Student: What chemical problem does this site on glycine cleavage system H protein pose for an antibody?

Tutor: It mixes a hydrophobic patch with lysines and acidic residues, so a binder must cover greasy surface while accommodating both kinds of charge. The structures and binding effects we discuss may be plausible, but they are computed, not measured.

Student: The target sequence is: MGVVRGCEVPEDLLYNIDNNVWIRKESDGTATVGLTSYACSLAGQIVSYTPKKVGKAVKKDKSCATVESGKWVGPAKTPVSGEVVATNDAVAAKPGLINEDPYGEGWLVKIKPDDWDGETGDLKTGGDALAAFEAKMDSDGFGGC

The starting Fv is: VH: QVQLVQSGAEVKKPGSSVKVSCKASGGDFDNLAFSWVRQAPGQGLEWMGWILIEPGGANYAQKFQGRVIITADESSNTAYMELNSLKSEDTAVYYCAKILYVEIPGIPWFRLVALDIWGQGTMVTVSS VL: DIVLTQTPLSLPVSLGDQASISCRSSQSLLDDDGDTYLHWYLQKPGQSPKLLIYKVSNRYSGVPDRFSGSGSGTDFTLKISRVEAEDLGVYFCSQSINIRVQTFGAGTKLELK

In silico complex, binder last:
Amino acid sequence: MGVVRGCEVPEDLLYNIDNNVWIRKESDGTATVGLTSYACSLAGQIVSYTPKKVGKAVKKDKSCATVESGKWVGPAKTPVSGEVVATNDAVAAKPGLINEDPYGEGWLVKIKPDDWDGETGDLKTGGDALAAFEAKMDSDGFGGC
Amino acid sequence: QVQLVQSGAEVKKPGSSVKVSCKASGGDFDNLAFSWVRQAPGQGLEWMGWILIEPGGANYAQKFQGRVIITADESSNTAYMELNSLKSEDTAVYYCAKILYVEIPGIPWFRLVALDIWGQGTMVTVSS
Amino acid sequence: DIVLTQTPLSLPVSLGDQASISCRSSQSLLDDDGDTYLHWYLQKPGQSPKLLIYKVSNRYSGVPDRFSGSGSGTDFTLKISRVEAEDLGVYFCSQSINIRVQTFGAGTKLELK
């Protein structure tokens, strides 16, 4: 488990650093998308979660879910293009799971990727992700989780 | 420069529905967010709800929850407000307005600030 | 809901006068981001509202510098240093501290004596 300024950053995930999201390819060929703990720290307590419907096509860097905190609203931008194949009923029932367990039970959508190899080249992982998040926190003026 | 042009005046009977359109030009429609505000004759302004075009999603004032539906059609750059089960007290001018927002550093999210560009308004008269 | 109370409801003036309009909020409009979410609109006769001032004191693009806003917490003031004929109409304050609920004051009509 990597940590950057008190924010957890699992080293085995792929990250879009600028959009502050993670993605994990599953053994069945689907991919799971969620917010980072850093994104959750910026957003505050999440109170609303509206994913794209199962069957909906989404494009890389476009919204796969709308998330709202008490003051902020915006997209979770998918790191890859594909079809939404699952949404999270547990998060629908309790949006705060995103804050409590962003890398586990707080996942947002599962996507069947259109072109995983062609679209993941700009994503970061491992030590490169940790270094990129630290640089991003400097640029954002963020002191820590 | 974003401009908002609304559909024309309507006369409706109680119990019917109205759907007002708001066509946007001069901006990137995907990056826009809209509020709907109404004004009864001689009265003040009343906020009804808002919509984000991207990523999608609408939010409604409690008073209108269950009666109002706010949608958008990206192919025509048009936002819509539909008000159902009309009553005489729904007689008003209905405005669409673009939301001025700020982004938070570090995530592509935003906070609604104010309403900076307004449509010309649509008079809806509900009479028996 | 947050209630905004404007005073006066009617403000008769002569052209060239200074005008001052008050808005009071039932709750603080200061956010934990350090900004205060109180805004001012002008609705001229027969027209849509137009944004004048956002976040207490920031003039929107194209708004003349004779308009200024001030205040903090729950008490806010819009001032017009020298009223011109184009400034006549109804002024509304508005708040957006909670993104799920926006509210407006009842309005202040600026009119000629």
């Amino acid at each position: 488990m990597g940590v950057v300024r008190g924010c957890e950053v699992p080293e085995d995930l792929l990250y879009n650093i600028d959009n502050n999201v993670w993605i994990r390819k599953e053994s069945d060929g689907t991919a799971t998308v969620g917010l980072t703990s850093y994104a959750c720290s910026l957003a505050g307590q999440i109170v609303s979660y509206t994913p794209k419907k199962v069957g909906k096509a989404v494009k890389k860097d476009k919204s796969c879910a709308t998330v709202e905190s008490g003051k902020w609203v915006g997209p979770a931008k998918t790191p890859v293009s594909g079809e939404v194949v699952a949404t999270n009923d547990a998060v629908a029932a309790k949006p705060g799971l995103i804050n409590e367990d962003p890398y586990g039970e707080g996942w947002l959508v599962k996507i069947k990727p259109d072109d995983w190899d062609g679209e993941t080249g700009d994503l970061k992982t491992g030590g490169d992700a940790l270094a990129a998040f630290e640089a991003k926190m400097d640029s954002d003026g963020f002191g820590g989780c | 420069q974003v401009q908002l042009v609304q559909s024309g005046a309507e006369v409706k009977k109680p119990g019917s529905s109205v759907k007002v359109s708001c066509k946007a030009s001069g901006g990137d429609f995907d990056n826009l967010a809209f509020s709907w505000v109404r004004q009864a004759p001689g009265q003040g302004l009343e906020w009804m709800g808002w919509i984000l075009i991207e990523p999608g999603g609408a939010n409604y004032a409690q008073k209108f929850q269950g009666r109002v539906i706010i949608t958008a059609d990206e192919s025509s750059n048009t936002a819509y407000m539909e008000l159902n089960s009309l009553k005489s007290e729904d007689t008003a001018v209905y405005y669409c307005a673009k939301i001025l927002y700020v982004e938070i550093p570090g995530i592509p999210w935003f906070r609604l600030v104010a309403l900076d560009i307004w449509g010309q308004g649509t008079m809806v008269t509900v009479s028996s | 809901d947050i209630v905004l109370t404007q005073t006066p409801l009617s403000l008769p003036v002569s052209l060239g006068d200074q005008a001052s309009i008050s808005c009071r909020s039932s709750q603080s409009l200061l956010d934990d981001d350090g900004d205060t979410y109180l805004h001012w609109y002008l609705q001229k006769p027969g027209q849509s509202p137009k944004l004048l001032i956002y976040k207490v004191s920031n003039r929107y693009s194209g708004v003349p510098d004779r308009f200024s806003g001030s205040g903090s917490g729950t008490d806010f003031t819009l001032k017009i240093s020298r009223v011109e004929a184009e400034d006549l109409g109804v002024y509304f304050c508005s708040q957006s501290i909670n993104i799920r609920v926006q509210t407006f004051g009842a309005g202040t009509k600026l009119e000629l004596k």

With numbering sequential along each chain, how does it sit?

Tutor: CDR-H3 of VH covers the target's L42, A43, W72 and V73, while CDR-H2 lies by target T66. VL brings aspartates to target K71 and an arginine to target E68. Each mutant is compared with the baseline, the best design so far.

Student: What does VH G106Y+P108E do?

Tutor: It is expected to reduce affinity. In CDR-H3, Y106 rests against target D140 but loses the glycine's backbone hydrogen bonds to N20 and K136. E108 trades proline's packing on target N19 and K77 for a salt bridge to K77, and VH I107 leaves target A39. The new charge pair apparently cannot repay those losses.

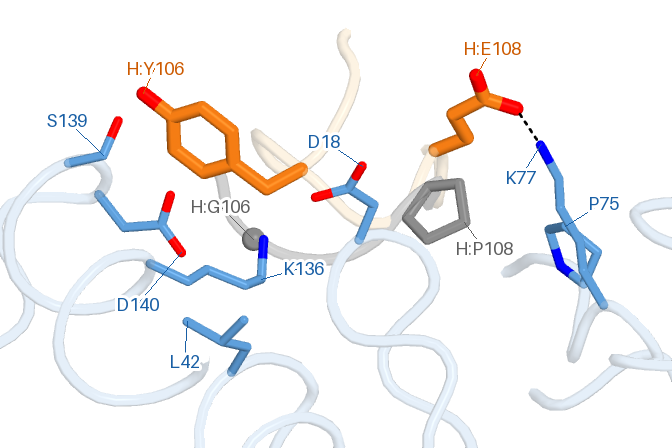
VH G106Y+P108E near target K77, K136 and D140, with old side chains gray, new ones orange and target residues blue. These views use one predicted model apiece and draw its polar contacts as dashes; the description keeps to bonds found in a majority of the models.

Student: And VH P108G+W109A?

Tutor: That gives a large predicted loss, with no reliable binding pose. W109 lies against target L35, A43, V67 and W72 through P75. Alanine probably leaves that hydrophobic space empty, and glycine may loosen the loop, but their effects cannot be separated.

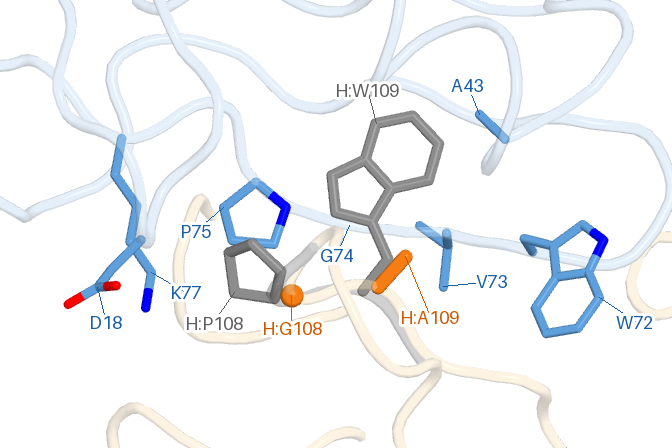
VH P108G+W109A with target A43, W72, V73, P75 and K77.

Student: How about VH P108Y+R111V?

Tutor: Predicted affinity decreases sharply, and the placement is too uncertain to read contacts from. The mutant gives up a rigid proline and the long CDR-H3 arginine lying along target K71 and W72. Either could matter.

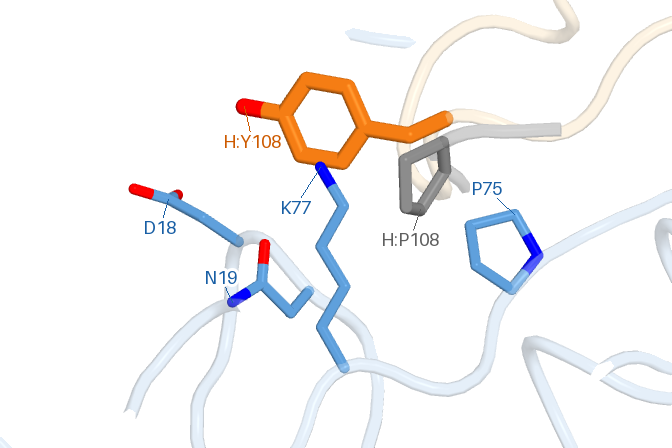
VH P108Y beside target D18, N19, P75 and K77.

Student: What happens with VH G56L + VL I99S?

Tutor: Predicted binding is essentially unchanged. In CDR-H2, L56 only grazes target T66, losing the glycine's backbone hydrogen bond. In CDR-L3, S99 keeps contact with target K71, gives up E68, W72 and V73, and makes a backbone hydrogen bond to G70. The changes may offset each other.

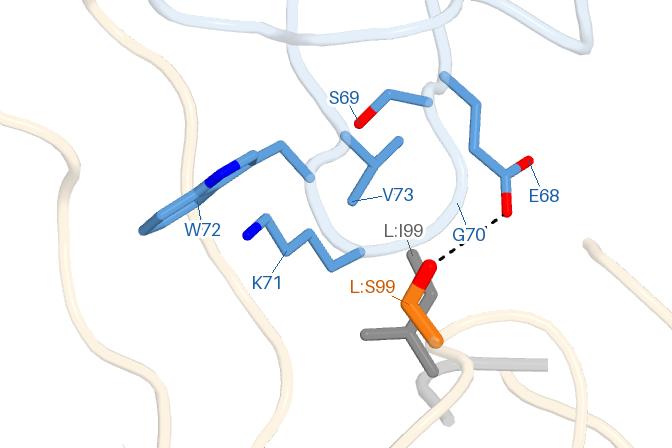
VL I99S beside target E68, G70, K71, W72 and V73.

Student: And VH G56E alone?

Tutor: It is predicted to be beneficial and becomes the baseline. The backbone hydrogen bond to target T66 persists, with nothing added, so the contacts do not explain the result. An attraction to nearby target K52 is one possibility.

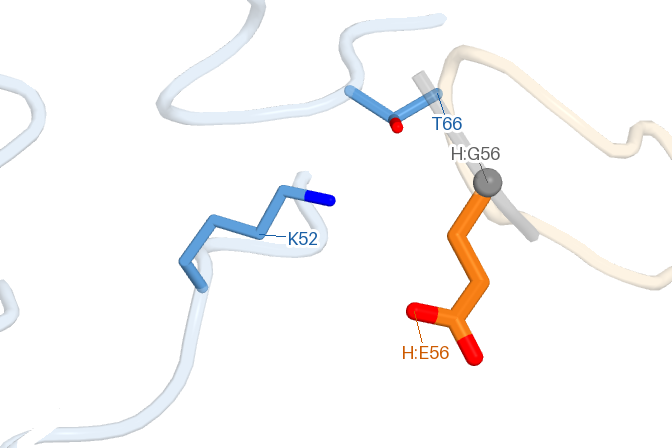
VH G56E with target K52 and T66.

Student: What about VH F110D + VL D32Y+I99V?

Tutor: Predicted binding is greatly reduced, and no trustworthy pose emerges. In the baseline, CDR-H3's F110 pairs backbones with target V73, CDR-L1's D32 forms a salt bridge with K71, and I99 packs against both. A carboxylate beside hydrophobic V73 could be costly, though no single replacement can be blamed.

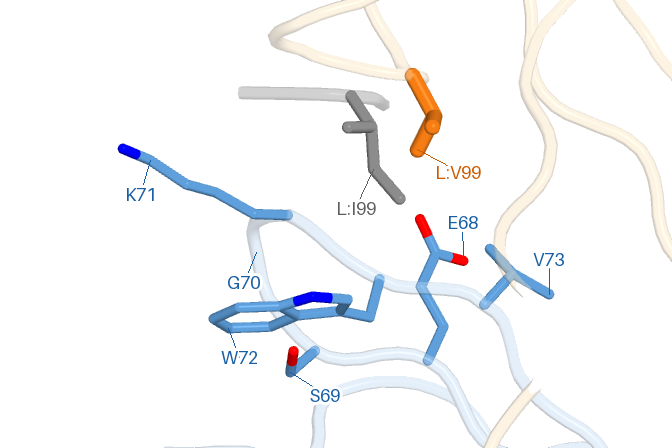
VL I99V near target G70, K71 and V73.

Student: How does VL D31Q fare?

Tutor: It is predicted to be neutral. This CDR-L1 position loses its salt bridge and packing with target K71, while VL R100 gains a hydrogen bond to target S48. Neighbouring D32 may supply enough negative charge.

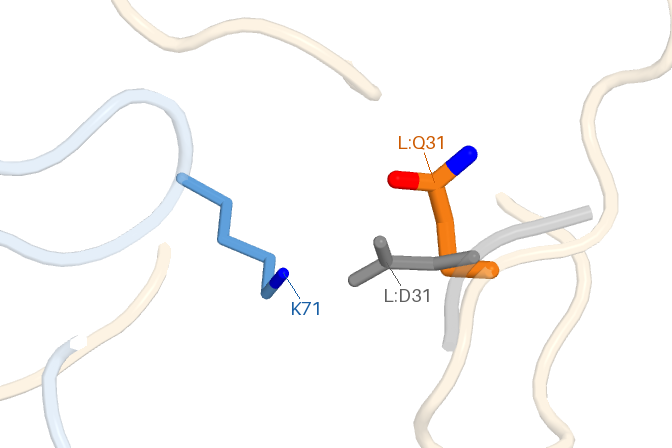
VL D31Q beside target K71.

Student: And VH I104H + VL N98T?

Tutor: The pair is expected to enhance affinity, so both are carried forward. In CDR-H3, histidine keeps isoleucine's packing on target L42 and W72 and adds a hydrogen bond to the L42 backbone. CDR-L3 position 98 merely brushes target G70 either way. Meanwhile, VH W109 loses its packing on target P75, and VH R111 nears the like-charged K71. A ring that both packs and hydrogen-bonds is the likelier contributor, but it is not tested alone.

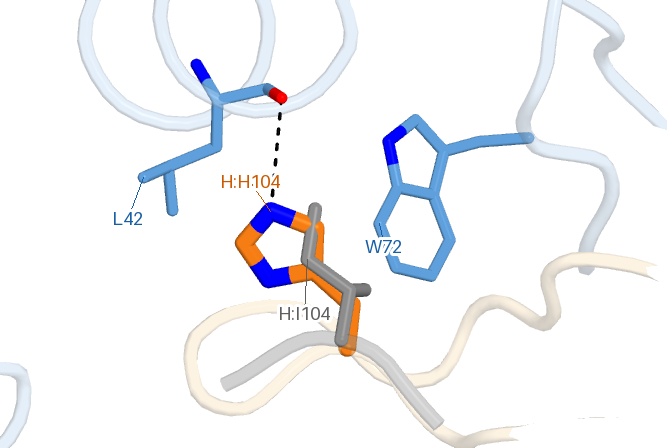
VH I104H with target L42 and W72.

Student: What does VH W109F + VL Q102V do?

Tutor: Predicted affinity stays about level. Phenylalanine loses target L35 and the hydrogen bond to the P75 backbone, but packs on P75 and still covers A43, V67 and W72 through G74. A smaller aromatic ring seems sufficient. VL position 102, in CDR-L3, has no lasting target contact in either form.

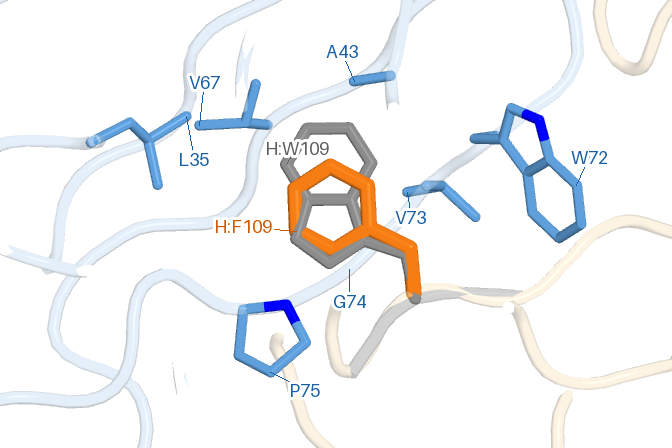
VH W109F among target L35, A43, V67, W72, V73 and P75.

Student: And VH G106A+W109F + VL V56L?

Tutor: There is a predicted gain, and all three join the baseline. A106 loses the backbone hydrogen bond to target N20, keeps the one to K136, and packs on L42 and D140. F109 sits as just described, and L56 in CDR-L2 makes no steady contact. Elsewhere, VH E54 gains a salt bridge to target K52, and VH H104 loses its hydrogen bond. Since W109F appeared in a neutral mutant, I suspect alanine's methyl group, which adds packing without tyrosine's bulk, though that is an inference.

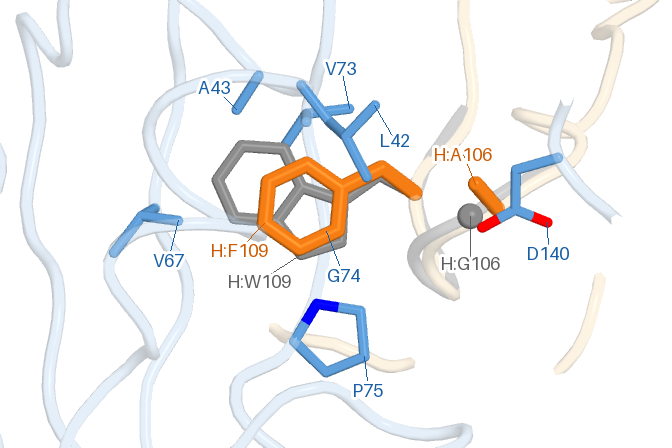
VH G106A+W109F with target L42, A43, V73, P75 and D140.

Student: What about VH E56G+F110Y?

Tutor: It is predicted to be deleterious. In this baseline E56 forms a salt bridge with target K52. Glycine keeps only the backbone bond to T66, and VH E54's bridge goes too. Y110 retains backbone pairing with target V73 but stops packing on it, while VH W50 takes up that contact and VH P108 leaves target N19. Losing the acid fits the earlier G56E result, though tyrosine may contribute.

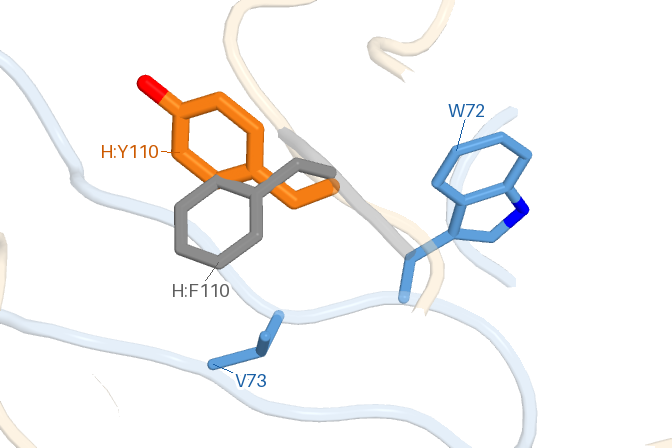
VH F110Y beside target W72 and V73.

Student: How does VL D31Q+D32Y turn out?

Tutor: Predicted affinity decreases. Q31 gives up its salt bridge and scarcely reaches target K71, while Y32 packs on that lysine, which the aspartate only grazes in this baseline. D31Q alone was neutral earlier, so the cause is probably the tyrosine or the removal of both acids together.

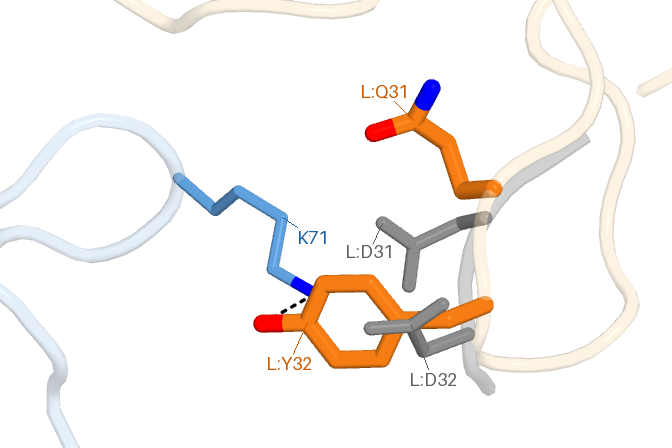
VL D31Q+D32Y around target K71.

Student: And VH I107L + VL D31S?

Tutor: No appreciable change in affinity is predicted. In CDR-H3, leucine covers target N20, A39, L42 and A43 just as isoleucine does, and VH H104 regains its hydrogen bond. S31 loses the bridge to target K71, but D32 remains available.

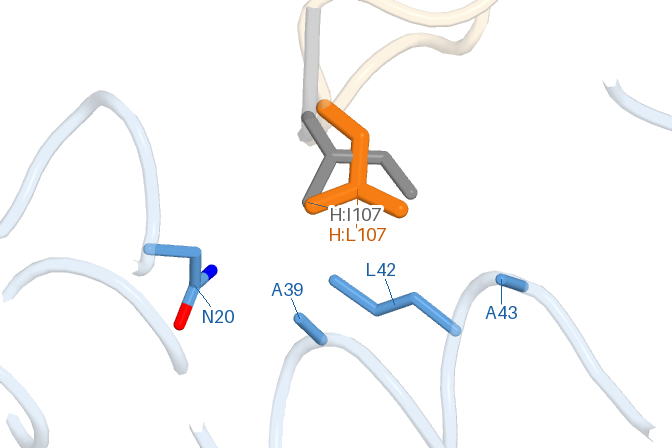
VH I107L with target N20, A39, L42 and A43.

Student: What happens with VH G57A + VL R100H?

Tutor: Predicted binding is improved, making this the baseline. In CDR-H2, A57 lightly touches target T66, E68 and V73, where glycine had no steady contact. In CDR-L3, H100 exchanges arginine's salt bridge to target E68 for a hydrogen bond. Alanine might fill a small gap or steady its loop, but the contacts offer no clear explanation.

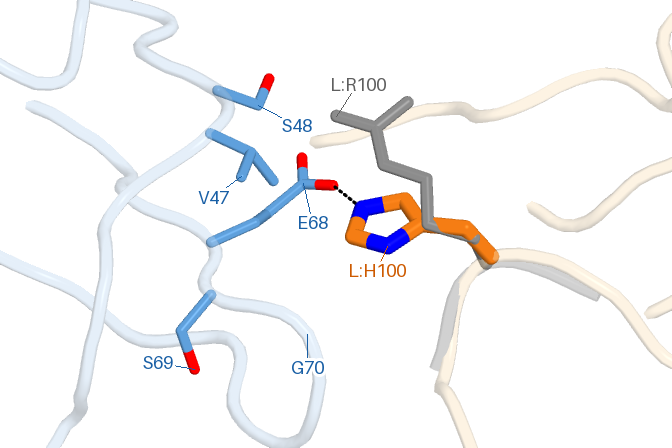
VL R100H near target S48, E68 and G70.

Student: And VH V102L + VL D32S?

Tutor: The pair is predicted to be neutral and is not kept. CDR-H3 position 102 just skims target W72 with either side chain. S32 turns a salt bridge with target K71 into a hydrogen bond, which may suffice with D31 still present.

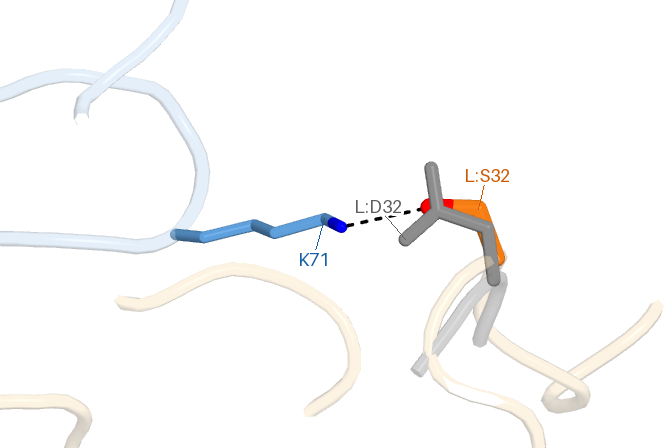
VL D32S beside target K71.

Student: Which design comes out best overall?

Tutor: The one carrying VH G56E+G57A+I104H+G106A+W109F and VL V56L+N98T+R100H. It shows a large predicted gain over the start, with a confidently modelled interface.

Its sequence is: VH: QVQLVQSGAEVKKPGSSVKVSCKASGGDFDNLAFSWVRQAPGQGLEWMGWILIEPEAANYAQKFQGRVIITADESSNTAYMELNSLKSEDTAVYYCAKILYVEHPAIPFFRLVALDIWGQGTMVTVSS VL: DIVLTQTPLSLPVSLGDQASISCRSSQSLLDDDGDTYLHWYLQKPGQSPKLLIYKLSNRYSGVPDRFSGSGSGTDFTLKISRVEAEDLGVYFCSQSITIHVQTFGAGTKLELK

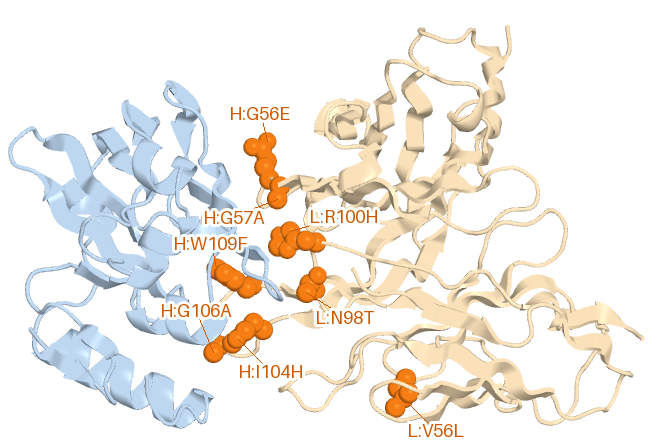
The final complex, with the target pale blue, the binder pale orange and side chains that differ from the start as orange spheres.

Student: So what does this target want from a binder?

Tutor: The predictions favor a CDR-H3 fitted closely to the hydrophobic patch: an aromatic ring at VH 109, isoleucine or leucine at 107, a small residue at 106 and histidine at 104, with P108, F110 and R111 retained. Around it, they favor glutamate at VH 56 for target K52, at least one aspartate at VL 31 or 32 for K71, and a hydrogen-bonding partner at VL 100 for E68.

They argue against the combinations that strip the ring from VH 109, replace P108, put bulk at 106, make 110 more polar or remove both CDR-L1 acids. Because most replacements come in groups, these preferences are firmer for the combinations than for any single position.